# Fitting a helical minibinder to a Bacteroidota outer membrane insertion C-signal

A site that is part helix and part β-sheet poses an awkward chemical problem: a binder has to cover an uneven, largely nonpolar surface while accommodating the charged and hydrogen-bonding groups scattered across it. Here that site belonged to the outer membrane insertion C-signal protein from Bacteroidota, and the binder was a 64-residue helical miniprotein.

Target sequence, possibly one domain of the protein: MKRVFIAAFLLLTMNSLQAQISPRVFGLRLSGNGSVSGAEISMQQELGMRSRMELDAGYRGNENVKRIYTTGMYHWYRNIHGGLYWFAGPGGSIGMYNDYKKGYYFNVALGTQIGVEYNLSELSVPLLLSFDVRGLYDFMGDDPGMGWGYALGIRYTLDW

Starting binder: NPPPGAHHVSPADYRRLGELGVEAYRLIAEYLDADDDDVDAVEAELMRVYDQFMTLRDYIAAAQ

The two are predicted to dock like this:
């Protein structure tokens, strides 16, 4: 656990935008696709009234595969009803994959995300709960292709 | 000392930043996988590369 926290901190600080982003939302994103699973530290900062940037850093793997990566997503988001919102947008990911047969290799992926979230601040609770699906195309390595995943998120809001 | 904005940033500086970034990602992956006997050595190298990356990033940022 200690090493994972340190790794996530280094990844997030390395990939922060030059404008010194001050995130208003941070938390955890738990992801998977049936064969691999992982956990990410997640941050978000609003860029406008209807758009935001999300930055995630973390780990995903199973017994035989380990992947360390940082993902940036640009979201358009809109209210559905009350505290419930949907969001969608493009983004990309960079990471280091470890396959026991191939060793370490660097990967780049691009794709999109769609999801829903519930903002509990109307109940005076400073939390966001979310569910999302991402489709990212991996460009590097020996087997480029589309990867799919889903995630649950719980994030604390600093400006509630 | 000269002001930070007096520096010149070249395409080679951006290339080096990218190289340091990839090396840092590799060392982070190794750090998470390292055995107890190796972890201190990997951490030391990781922190060295991280510091170089952050220093160069700050240099590039100050020139803009």
């Amino acid at each position: 656990m200690k090493r994972v926290f340190i790794a996530a901190f280094l990844l997030l600080t390395m990939n922060s935008l030059q404008a010194q982003i001050s995130p208003r939302v941070f938390g955890l994103r738990l992801s998977g696709n049936g064969s691999v699973s992982g956990a990410e530290i997640s941050m978000q900062q609003e860029l406008g009234m209807r758009s935001r940037m999300e930055l995630d850093a973390g780990y995903r793997g199973n017994e035989n595969v380990k992947r360390i990566y940082t993902t940036g997503m640009y979201h358009w988001y809109r209210n559905i009803h009350g505290g419930l919102y949907w969001f969608a947008g493009p983004g990309g990911s960079i990471g280091m994959y470890n396959d026991y047969k191939k060793g370490y290799y660097f990967n780049v992926a691009l794709g999109t995300q769609i999801g829903v979230e519930y903002n509990l601040s109307e109940l005076s609770v400073p939390l966001l709960l979310s569910f999302d699906v991402r489709g990212l195309y991996d460009f590097m390595g020996d087997d480029p292709g589309m990867g799919w995943g889903y995630a649950l998120g719980i994030r604390y809001t600093l400006d509630w | 000392n000269p002001p930070p904005g007096a520096h010149h940033v070249s395409p080679a500086d951006y290339r080096r930043l990218g190289e340091l970034g990839v090396e840092a990602y590799r060392l982070i992956a190794e750090y998470l996988d390292a055995d107890d006997d190796d972890v201190d050595a990997v951490e030391a190298e990781l922190m060295r590369v991280y510091d170089q990356f952050m220093t160069l990033r700050d240099y590039i940022a100050a020139a803009q």

Nothing was measured at the bench, so all structures and effects on binding are a model's predictions. Each variant was made from the running best and compared with it.

## The first binder helix, between target helix and sheet

The sequence containing L32D+V39D was predicted to bind the target far more loosely. Binder L32 had rested against target R3, V4 and A7, and binder V39 against R3. Carboxylates near an arginine might look attractive, but the variant could not be placed reliably. Probably the cost of dehydrating them and giving up nonpolar packing outweighed any charge pairing.

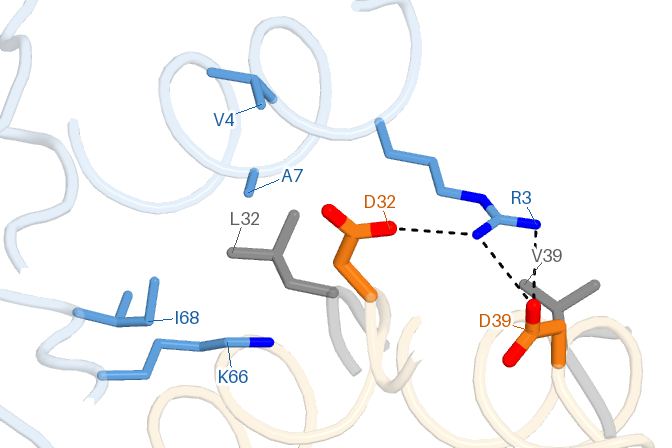
L32D+V39D near target R3, V4 and A7, with old side chains gray, new ones orange and target residues blue. These views use one predicted model apiece and draw its polar contacts as dashes; a bond that most other predictions lack is treated as absent in the text.

Given A29H+I60H, the model expected diminished binding. Binder A29 had faced I68, M96 and Y104 on the target sheet, whereas binder I60 had no consistent partner. No dependable complex emerged. A rigid, polar imidazole may have suited that patch poorly, though an effect of I60H on the binder's own fold could not be excluded.

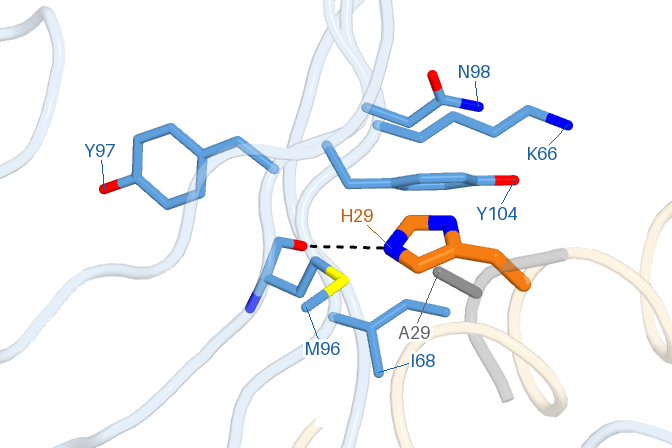
A29H beside target I68, M96 and Y104.

Our model estimated that I28W greatly diminished binding. Binder I28 had sat where the target's helix met its sheet, touching A7, L11 and I68. The tryptophan variant had no trustworthy pose, and the simplest inference was that an indole was too bulky for this junction.

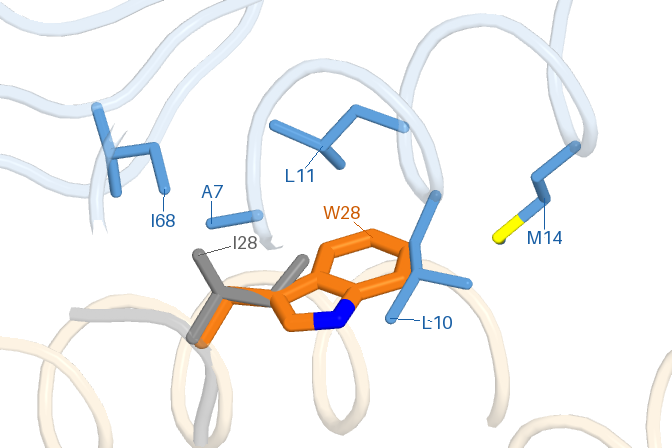
I28W among target A7, L11 and I68.

With R26N+Q64N, predicted binding was looser. Binder R26 had lain along target M96 and Y104, while Q64, at the binder's tail, made no lasting contact. Asparagine lacks arginine's long aliphatic stem, so lost packing was plausible, but the variant's placement was too uncertain to show it.

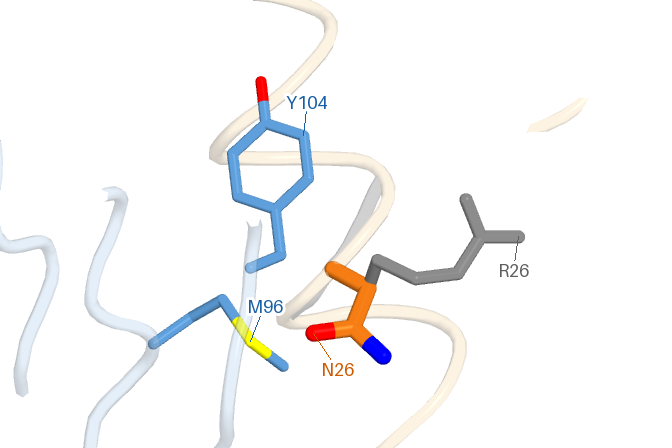
R26N near target M96 and Y104, with the variant superimposed on the earlier design's pose.

Given V22A+A29F, binding was expected to weaken. Binder V22 had touched target F106, and alanine may have fallen short of that ring. Phenylalanine at 29 may also have crowded target I68, M96 and Y104. With both changes made together and no reliable structure, neither could take the blame alone.

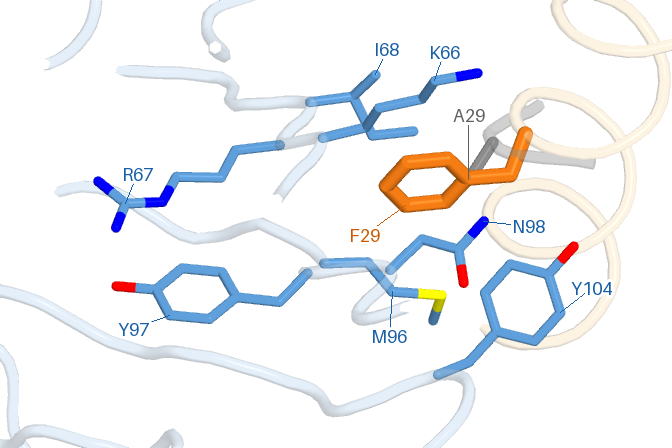
A29F facing target I68, M96 and Y104.

## The C-terminal half of the first helix

The model estimated that D33F diminished binding. Binder D33 had formed a salt bridge with target K66 and hydrogen bonds with N98 and Y104. The new binding geometry was unresolved, but a phenyl ring can supply none of those bonds, which likely explained the loss.

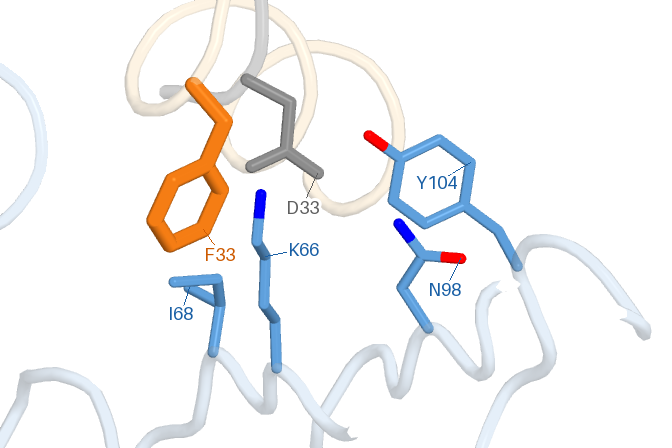
D33F near target K66, N98 and Y104.

The sequence containing L32M+D33N was also predicted to bind more loosely. It neutralized the partner of target K66 and put a more flexible chain where leucine had met target R3, V4 and A7. The model settled on no clear arrangement, and either change could have been responsible. The starting design remained the running best.

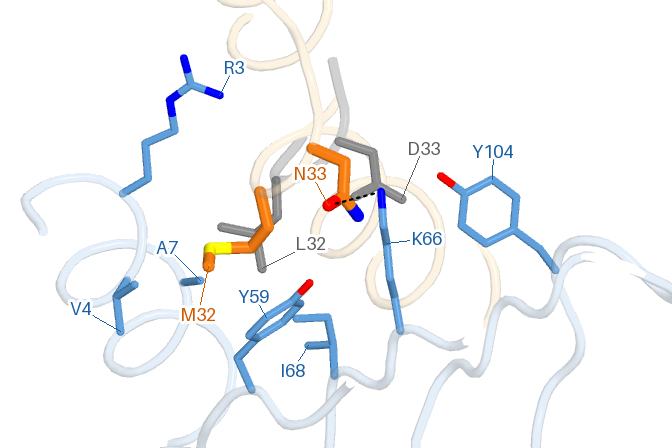
L32M+D33N with target R3, V4, A7 and K66.

Given A29M+L32I, the model expected improved binding, and both changes were carried forward. Binder M29 kept alanine's contacts with target I68, M96 and Y104 and extended to K66 and R67. Binder I32 retained target V4 and A7 while exchanging R3 for Y59. The gain came even though binder D33 lost its hydrogen bonds to target N98 and Y104. Methionine may have bent along the sheet in a way the histidine and phenylalanine rings could not, although its contribution was never isolated.

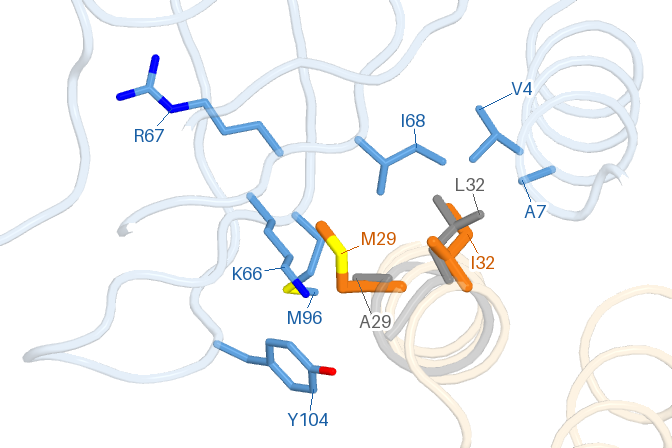
A29M+L32I against target V4, A7, K66, R67, I68, M96 and Y104.

Our model estimated that I28M boosted binding, so it joined the running best. Binder M28 preserved the contacts with target A7, L11 and I68 and also reached L10. Elsewhere, binder I32 picked up target R3, and binder Y25 lost target M14. Set beside the tryptophan result, this suggested that the junction had room for length, provided the side chain was slender and flexible.

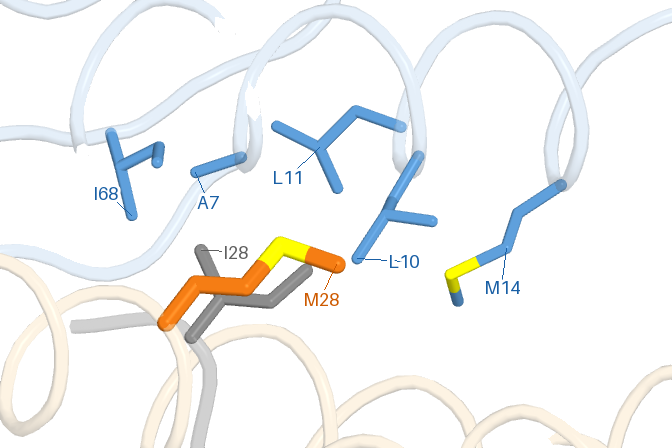
I28M among target A7, L10, L11 and I68.

The sequence containing V22I+Y31W was predicted to bind more tightly and became the running best. Binder I22 stayed against target F106. Binder W31 kept the backbone hydrogen bond to target R3 and the packing against R3 and I6, and added A7. Greater nonpolar coverage from either change may have outweighed two losses: the salt bridge from binder D36 to target R3, and the contact between binder L46 and target L10.

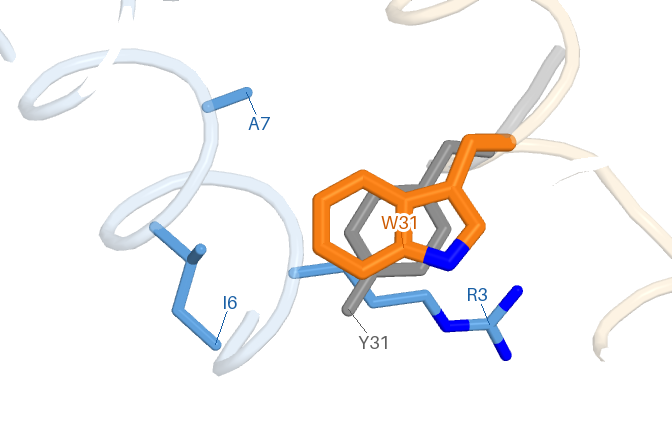
Y31W alongside target R3, I6 and A7.

## The middle of the interface

Given A24Y+M47F, the model expected sharply diminished binding. Binder Y24 added target L11 to alanine's contact with M14, while F47, on the second helix, lost methionine's glancing touch on target L10. Binder Y25 and M28 both came away from target I68, and binder I32 traded target R3 for A7. The larger residue at 24 may have wedged the first helix off the sheet, though M47F could have contributed.

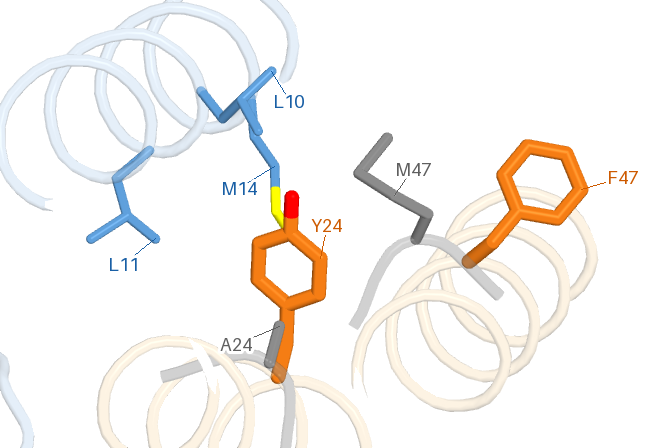
A24Y+M47F near target L10, L11 and M14.

The model estimated that Y25E+R26Y greatly weakened binding. Binder Y25 had been a hub, nestled among target L11, I68, Y69, I94, G95, M96 and F106 and hydrogen-bonded to N15 and T70. Glutamate managed only the L11 contact and a hydrogen bond to the M96 backbone. Binder residue 26 switched from target M96 to Y104, which binder E30 no longer touched. Losing the tyrosine at 25 seemed the likeliest cause, although it was not tested separately.

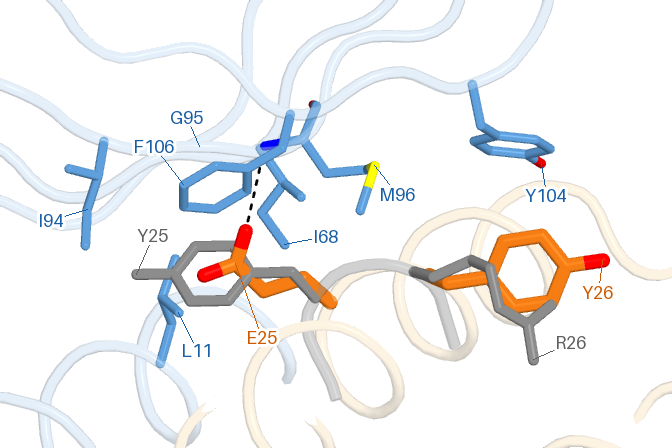
Y25E+R26Y with target L11, I68, M96, Y104 and F106.

## The flanks of the contact face

With I22W+I32Q, the binder was predicted to hold the target far more loosely. Its I22 had met target F106, and its I32 had met R3, V4 and Y59. No credible pose was found, leaving excess bulk at one flank and added polarity at the other as possible explanations.

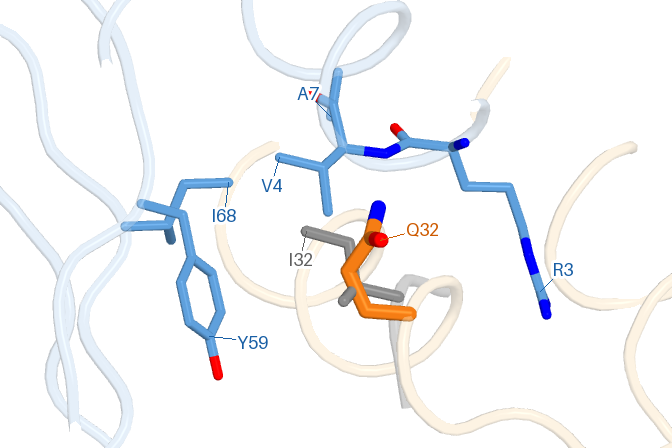
I32Q near target R3, V4 and Y59.

Given I32A alone, expected binding was much diminished. Alanine only grazed target R3 and V4 and no longer reached Y59, and a contact regained between binder R26 and target Y104 did not compensate. Since no charge or polar group had been introduced, this argued that position 32 needed nonpolar volume.

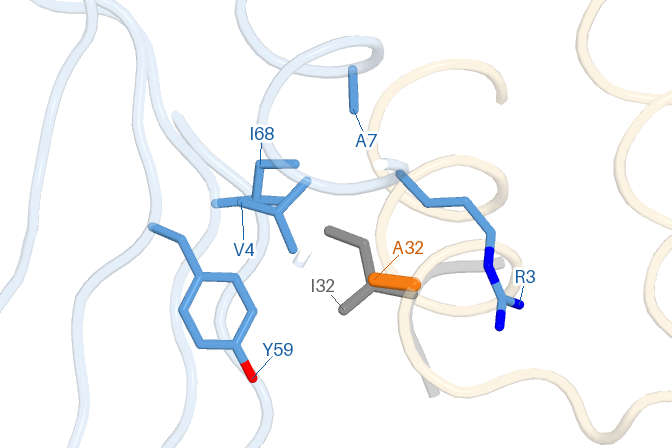
I32A beside target R3, V4 and Y59.

Our model estimated that G21Y boosted binding, and the change was kept. Binder G21 had scarcely brushed target M14. Tyrosine spanned from M14 and N15 on the target helix to I94 and F106 on the sheet, and hydrogen-bonded to N15. Binder Y25 gave up target I94, while binder R26 gained Y104. The ring apparently filled vacant space that also offered a polar partner.

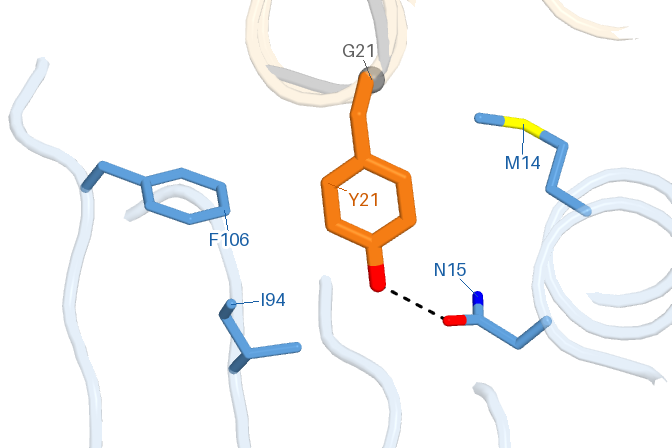
G21Y among target M14, N15, I94 and F106.

## The sheet and its junction with the helix

The sequence containing I22A+M28E was predicted to bind much more loosely and was not kept. Binder A22 lost hold of target F106, and binder E28 retained target A7 and L11 but not L10 or I68. Binder Y25 also lost its hydrogen bond to target N15, and binder R26 parted from M96 and Y104. A carboxylate in the greasy junction, reduced packing at 22, or both may have unseated the helix.

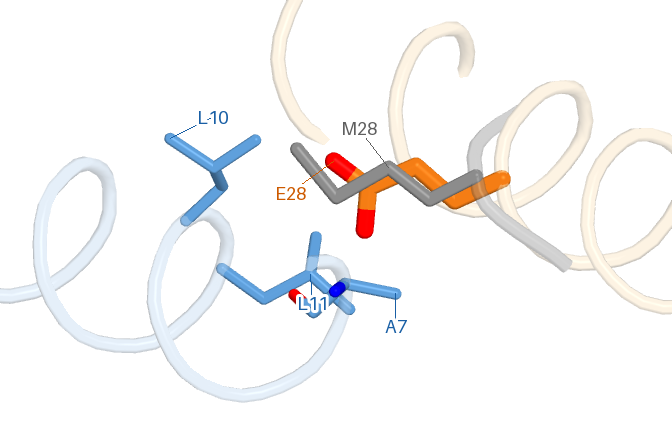
M28E near target A7, L10 and L11, with the old binder superimposed on the new pose.

## The whole interface

The best design overall carried G21Y+V22I+I28M+A29M+Y31W+L32I. It was predicted to bind far better than the start, with a confidently modelled interface.

Final binder: NPPPGAHHVSPADYRRLGELYIEAYRLMMEWIDADDDDVDAVEAELMRVYDQFMTLRDYIAAAQ

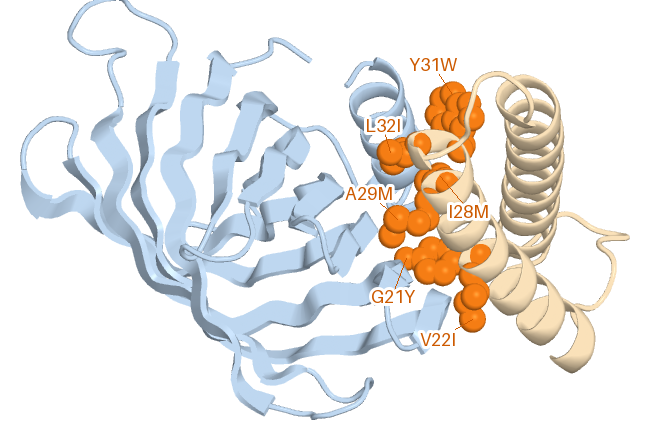
The final complex, with the target pale blue, the binder pale orange and side chains that differ from the start as orange spheres.

The predictions favored a first binder helix that bridged the target's helix and sheet. Tyrosines at binder positions 21 and 25 combined broad packing with hydrogen bonds, and flexible methionines at 28 and 29 followed the junction and the sheet. Isoleucines at 22 and 32 covered the flanks, W31 lay against the target helix, and D33 paired with target K66. The support for I22, M29, W31 and I32 over the starting residues came from paired changes. Binder R26 lent packing against the sheet, while Y50, F53, M54 and R57 on the second helix held the region around target M14 but were never varied.

The predictions disfavored tryptophan at binder position 28, alanine at 32 and phenylalanine at 33. Less directly, the paired changes argued against rings at 24 or 29, alanine or tryptophan at 22, and acidic or small polar replacements for the packing residues at 25, 26, 28 and 32. Added size appeared to help where a side chain could reach uncovered target surface while leaving its neighbours largely seated.